The binder covers a largely helical surface of bacterial glyceraldehyde-3-phosphate dehydrogenase 1. One helix runs through the site, exposing both hydrophobic and charged side chains, with a strand edge on one side and loops on the other.

The target sequence is: MFSQRDPAAIPWRSAGVDVVIEATGLFTEKAKAMAHITHGGAKRVIISAPAKDDDITIVMGVNDAQYDPVRHQVVSNGSCTTNGLAPAAQVLHQTFGIEHGLMNTTHAYTNSQALHDQPEKDLRGARAAAVSIVPYSSGAAKAIGKVIPELDGRMTGYSLRVPVPVVSIVDLTVNLQREATAEDINAAFRAAAASGPLQGILGYSDQPLVSSDYRGDPRSSIIDGLSTLVIGGKMVKILAWYDNEWGFSNRLIDLALLMEKRGL

The binder is a nanobody, and its starting sequence is: QVQLQESGGGLVQAGGSLRLSCAASGFTFRYYTMGWYRQAPGKEREFVAWINVIGYTYYADSVKGRFTISRDNAKNTVYLQMNSLKPEDTAVYYCARAGIEGGVLVRYWGQGTQVTVSS

Computed backbone of the complex, before any changes:
């Protein structure tokens, strides 16, 4: 419907649009995304990516209570990987305390990759997604501090892109402040999935499932309870599945509806 | 074509209860967030409740604790249980499907069902 590439040229007010989802990846700075409001006439903008100078970054179920329609016009929903990570990290931190963490996401290939080798600026990103495992940088773990401030500076990680078209898995290793068994950790995840702010957002499974079984699962993060490992009482590995497209898309709808509920 | 058909409206005495239903067709119901809005005479349509694809719910402050939204994916139906009804709940109630299309939040609406609460 709208063929304009310049946000300032898009007539959001005359089309009756209240909330715009900035999904291009080109306008991740607040000043650029604000054009949808100041010139296009939208009331709010959601950046569906990590953003610079956004008014707030929100992961639903983690920090959505902090949304304030008076102060927050340009809101980032973070990345799909941050949405997959943050619910699990919050449970671990609140229950046991996280000192430091290293995250890998074993991630389905995305539109940023070609299915066959093609010229690209990033030499590893130029390799065919259908046949290669490709290391990619990821800011998703470092971004955790935007939604869980106590973890700022305590996590980093990367992505391994694999020849899988859909569904990704967070592989999180943390050092805990308090000792825990694998059973203690799984019980904490089950409790958080069953009730409270992460109900419907965090899942838990003790079934021997694989990535294709999670296609179309709208939850942000599903703990694979059979894979929880503990060594020395404090070094923990957990796996959390997420449909990196469907789960993230549903959180964008949830955030837009939260903003409507709280006032536009 | 998206079709949403509300039913279950009517006249009820204050303090009473009603259950609204919305039968959906023309799309894969289990993939969509569904909701209820209402519009009183002379007022703008206002949010009542949403239920997302996982069953996570949101309510307007004016109905929280009195209204319950639910869904039955096997029947392609969303419900609104309305308890402790007040005269100010009098409105046409609309079922809605929400989604993001072309970078915007889009709602598809049903035809509405009248709820009248007598004092």

Each chain is numbered sequentially, without an antibody numbering scheme. All structures here are computer models, and every effect on binding is predicted from them rather than measured. Each variant is built on the best design so far, the parent sequence, and compared with it.

We begin with W50L in CDR2, where the binder's Trp50 rests against target Leu257. For binding to the target, W50L is predicted to be detrimental. The variant has no reliable modelled placement, but leucine plausibly covers too little of the helix to replace a broad aromatic ring.

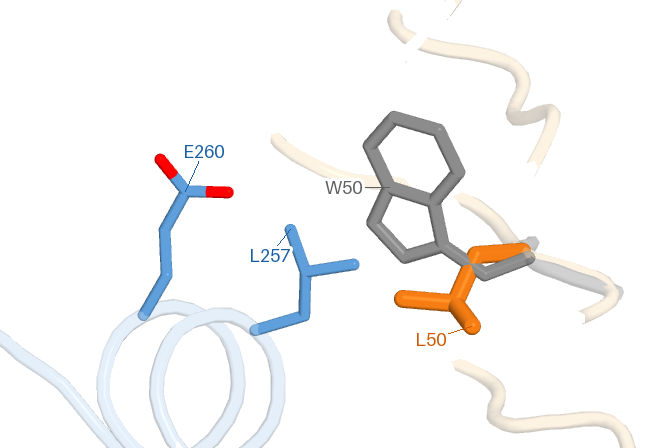
W50L beside target Leu257 and Glu260, with the old side chain gray, the new one orange and target residues blue. Dashes in these pictures mark polar contacts in a single prediction; the discussion ignores those that don't recur across predictions.

Next come N52E and Y56D together. Binder Asn52 hydrogen-bonds to target Asp254, while Tyr56 grazes target Pro197, Gln199 and Ile201. With both applied, predicted binding is greatly reduced, and no dependable complex emerges. Repulsion between the new glutamate and Asp254 may contribute, though the two mutations cannot be separated.

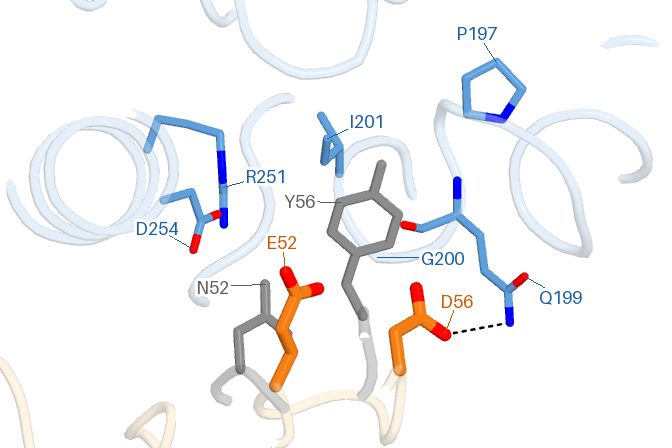
Y56D and N52E with target Pro197, Gln199, Ile201 and Asp254.

N52F changes the same asparagine, now alongside G103R in CDR3. Binder Gly103 makes a backbone-to-backbone hydrogen bond with Ile21 in the target strand. According to the prediction, this variant binds worse than the parent sequence. Its placement is uncertain; either bulky replacement might disturb a hydrogen bond.

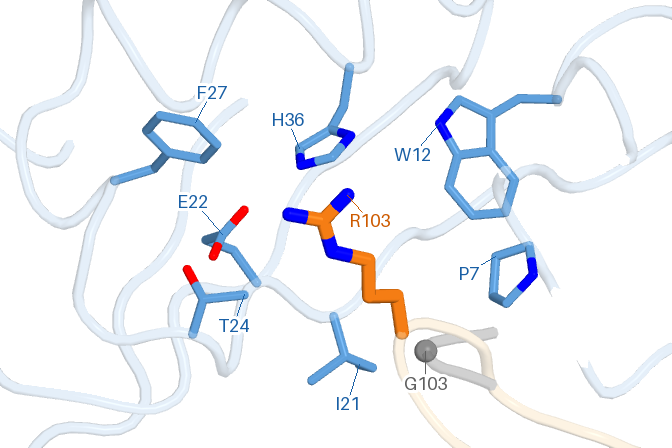
G103R with nearby target residues, including Trp12, Ile21 and Glu22.

In CDR1, T33K replaces a threonine that lies against target Leu257. For binding, T33K is computed to be strongly detrimental. There is no trustworthy structure to inspect, but a long, charged side chain probably fits poorly beside this leucine.

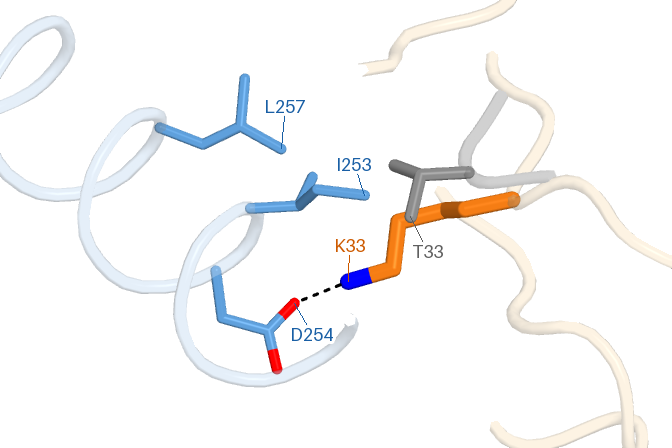
T33K with target Ile253, Asp254 and Leu257.

Now consider I54Y with G103N. Binder Ile54 nestles against target Gly200, Pro218 and Arg219, and Gly103 bonds to the strand. With these mutations applied, binding is expected to be reduced. The complex is not modelled convincingly, so crowding at either position is only a guess.

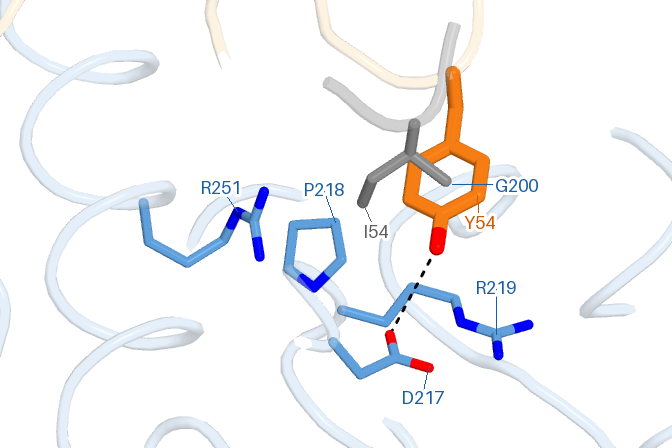
I54Y near target Gly200, Pro218 and Arg219.

W50Y returns to the tryptophan over target Leu257. According to the prediction, this variant binds about as well as the parent sequence. Tyr50 keeps the leucine contact and hydrogen-bonds to the backbone of target Asp254, while binder Tyr56 settles against target Gln199. A large aromatic ring thus seems sufficient here. With no clear gain, the starting design remains the parent sequence.

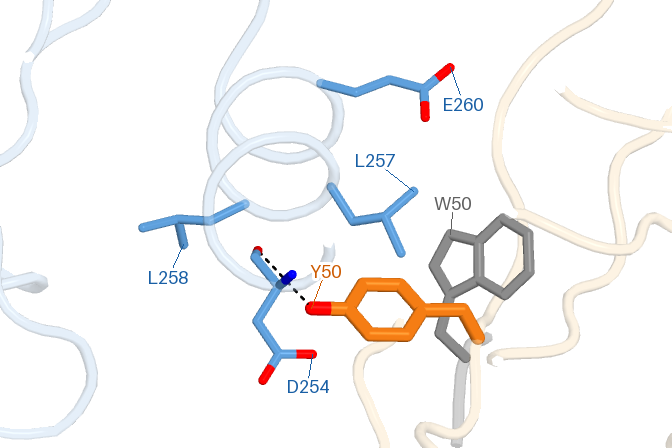
W50Y with target Asp254, Leu257, Leu258 and Glu260.

N52H, on its own, replaces the binder's hydrogen-bond partner for target Asp254. For predicted binding, it is strongly detrimental. No reliable arrangement is found. Histidine can also donate a hydrogen bond, so the difficulty may lie in the size and shape of its ring.

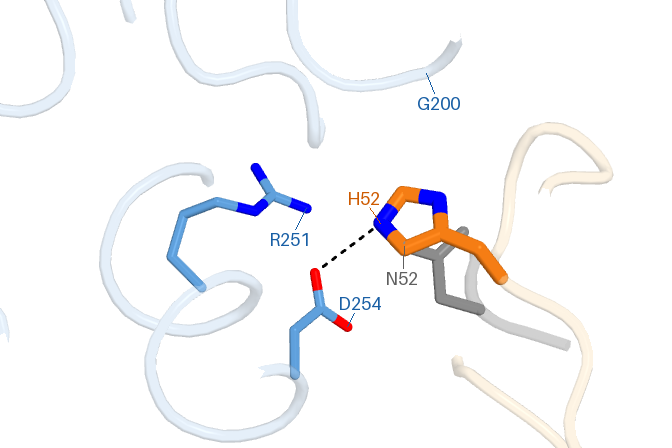
N52H with target Gly200, Arg251 and Asp254.

Y56V removes the ring that skims target Pro197, Gln199 and Ile201. With Y56V applied, modelled binding is enhanced. Val56 only brushes target Gln199 and Gly200, so the contacts offer no clear explanation. This variant becomes the parent sequence.

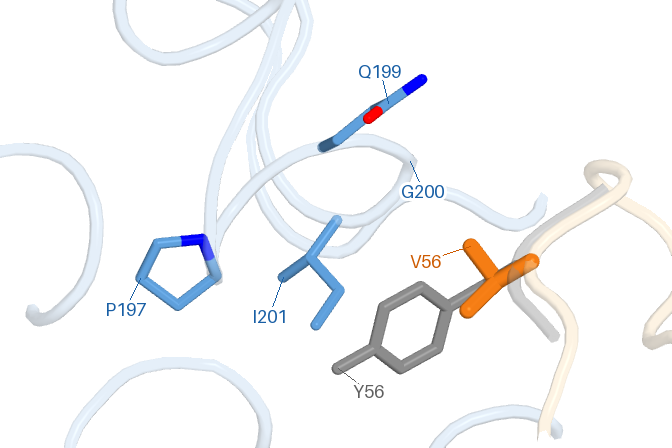
Y56V with target Pro197, Gln199, Gly200 and Ile201.

I54D and I100Y alter two binder isoleucines. Ile54 contacts target Gly200, Pro218 and Arg219; Ile100, in CDR3, sits among target Ile21, Leu252 and Ile253. According to the prediction, this variant binds far worse than the parent sequence. Its geometry is unresolved, but both mutations could spoil nonpolar packing, one through charge and the other through bulk.

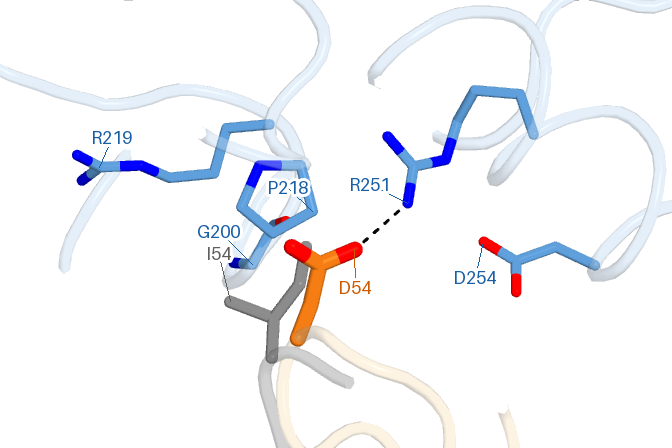
I54D near target Gly200, Pro218, Arg219 and Asp254.

The next variant combines Y58T and A98I. Binder Tyr58 has only a glancing contact with target Met60, and Ala98 hardly reaches target Leu257. For binding, the pair is predicted to be strongly beneficial. Thr58 now lies against target Lys261 and Ile98 against Leu257, although binder Tyr37 loses its hydrogen bond to target Glu260. Closer packing along the helix is the likely reason, with each mutation's share unknown. Both join Val56 in the parent sequence.

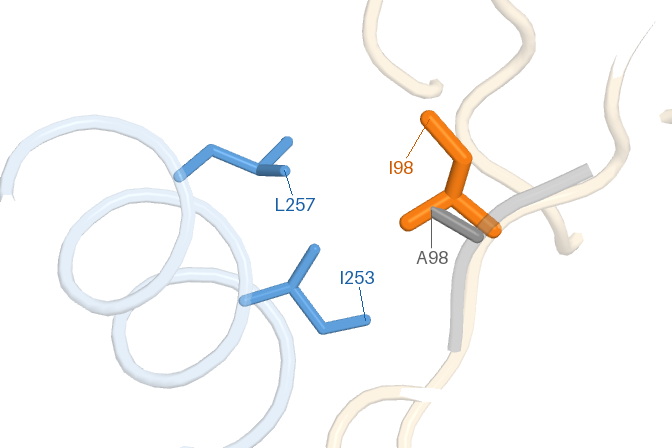
A98I with target Ile253 and Leu257.

V53W and V56I enlarge two CDR2 valines. Val53 leans on target Pro218, and Val56 lightly touches target Gln199 and Gly200. With both applied, computed binding is greatly reduced. Trp53 contacts target Pro218 and Arg219, Ile56 meets Gln199, and CDR1 and CDR3 gain contacts too. However, binder Ile54 loses its packing against Pro218 and Arg219, perhaps displaced by the tryptophan. Notice that new contacts need not make a better interface.

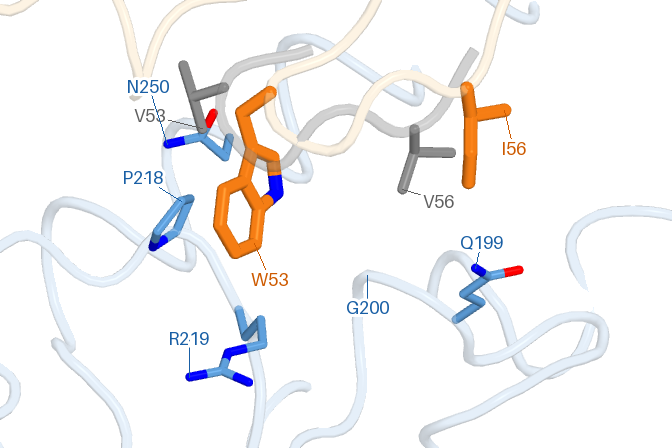
V53W and V56I with target Gln199, Gly200, Pro218 and Arg219.

Y31N and R107K act at opposite ends of the helix: binder Tyr31 touches target Trp246, and Arg107 forms a salt bridge with target Glu260. According to the prediction, this variant binds better than the parent sequence. Asn31 and Lys107 preserve those interactions. Meanwhile, binder Tyr37 regains its hydrogen bond to Glu260, and both Tyr37 and Trp50 pack against that glutamate. The slimmer lysine may leave them room, though either mutation could be responsible. Both are carried forward.

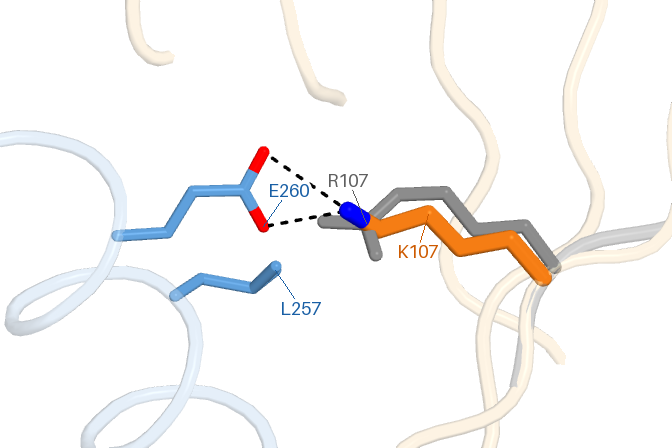
R107K with target Leu257 and Glu260.

Now take W50H with V104L. In the current parent sequence, Trp50 spans target Leu257, Glu260 and Lys261, while Val104 contacts target Trp12 and Val17. For binding, the pair is expected to be detrimental. Leu104 keeps both partners, but His50 retains only Leu257. Binder Tyr37 loses its packing on Glu260. Target Lys261 trades its salt bridge with binder Asp61 for a hydrogen bond to the backbone of binder Tyr59, and lies near the like-charged binder Lys64. The smaller ring may support this region poorly, consistent with W50L, but its effect is not isolated.

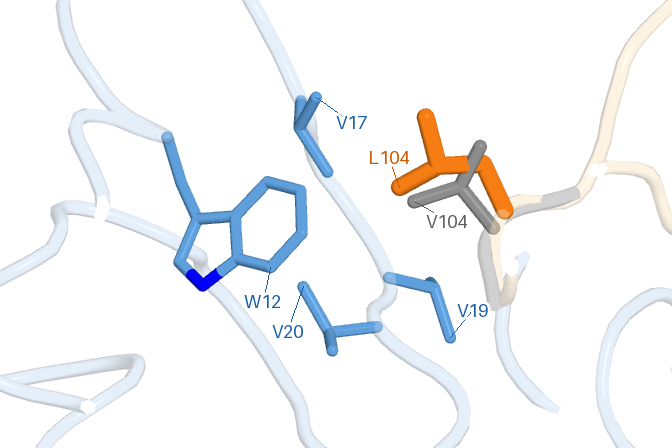
V104L with target Trp12, Val17, Val19 and Val20.

N52M revisits binder Asn52, which by now makes only faint contact with target Asp254. With N52M applied, predicted binding is reduced. Met52 packs against target Asp254 and Leu257, and binder Asp61 loses its salt bridge. Every replacement tried for Asn52 is larger, which suggests that a compact polar residue suits this position.

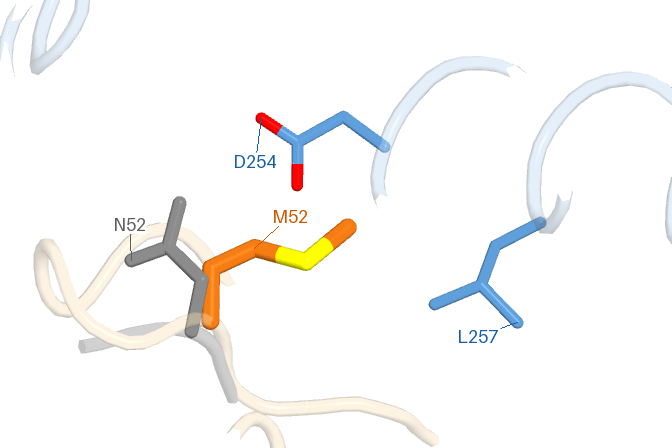
N52M with target Asp254 and Leu257.

V53Y and I100Y replace the valine on target Pro218 and the isoleucine among target Ile21, Leu252 and Ile253. According to the prediction, this variant binds far worse than the parent sequence. Tyr53 contacts Pro218 and hydrogen-bonds to target Arg251 and the Gly200 backbone, but Tyr100 no longer packs against Leu252. The nanobody shifts, its Ile54 loses Pro218 and Arg219, and its Asp61 salt bridge breaks. One or both rings are probably too bulky for the original fit.

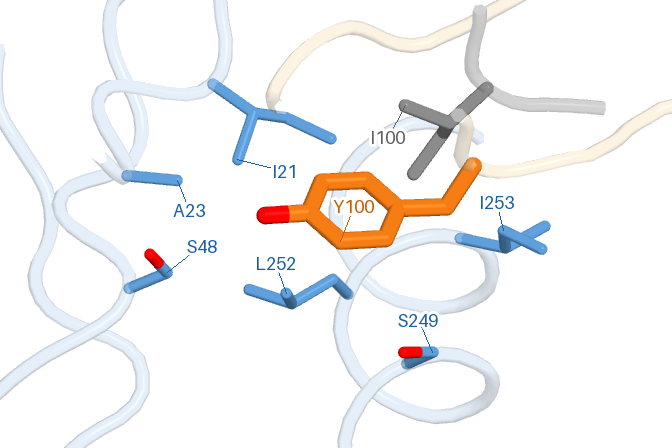
I100Y near target Ile21, Leu252 and Ile253.

The best design overall carries Y31N, Y56V, Y58T, A98I and R107K. It is predicted to bind far better than the start, and its interface is modelled with confidence.

Its sequence is: QVQLQESGGGLVQAGGSLRLSCAASGFTFRNYTMGWYRQAPGKEREFVAWINVIGVTTYADSVKGRFTISRDNAKNTVYLQMNSLKPEDTAVYYCARIGIEGGVLVKYWGQGTQVTVSS

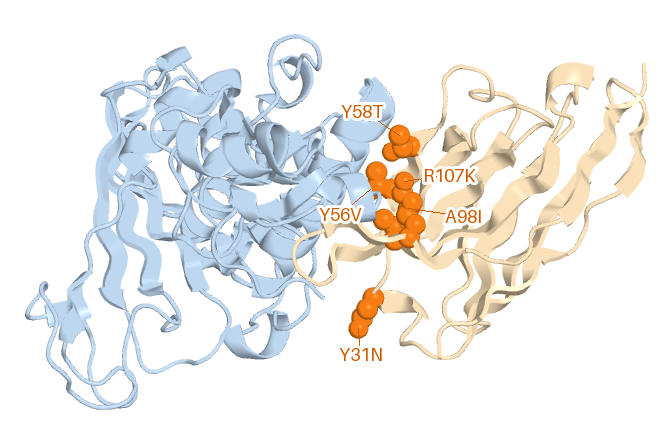
The final complex, with the target pale blue, the binder pale orange and side chains that differ from the start as orange spheres.

What, then, does this target want? Along the helix, the predictions favor covering target Leu257 with a large aromatic residue at binder position 50 and with Ile98, introduced together with Thr58 beside target Lys261. They also favor charge pairing, with binder Lys107 facing target Glu260, supported by binder Tyr37, and binder Asp61 facing Lys261. Toward the strand, the favored design keeps aliphatic side chains at positions 100 and 104 and the backbone hydrogen bond of Gly103. Against the target loops it uses modest, branched residues, Val53, Ile54 and Val56, while its Asn31 meets target Trp246.

The predictions argue against lysine at binder position 33, leucine at 50 and larger replacements for Asn52. They also caution against aromatic rings at 53, 54 or 100, a negative charge at 54 and replacing Gly103, although that evidence comes only from paired mutations.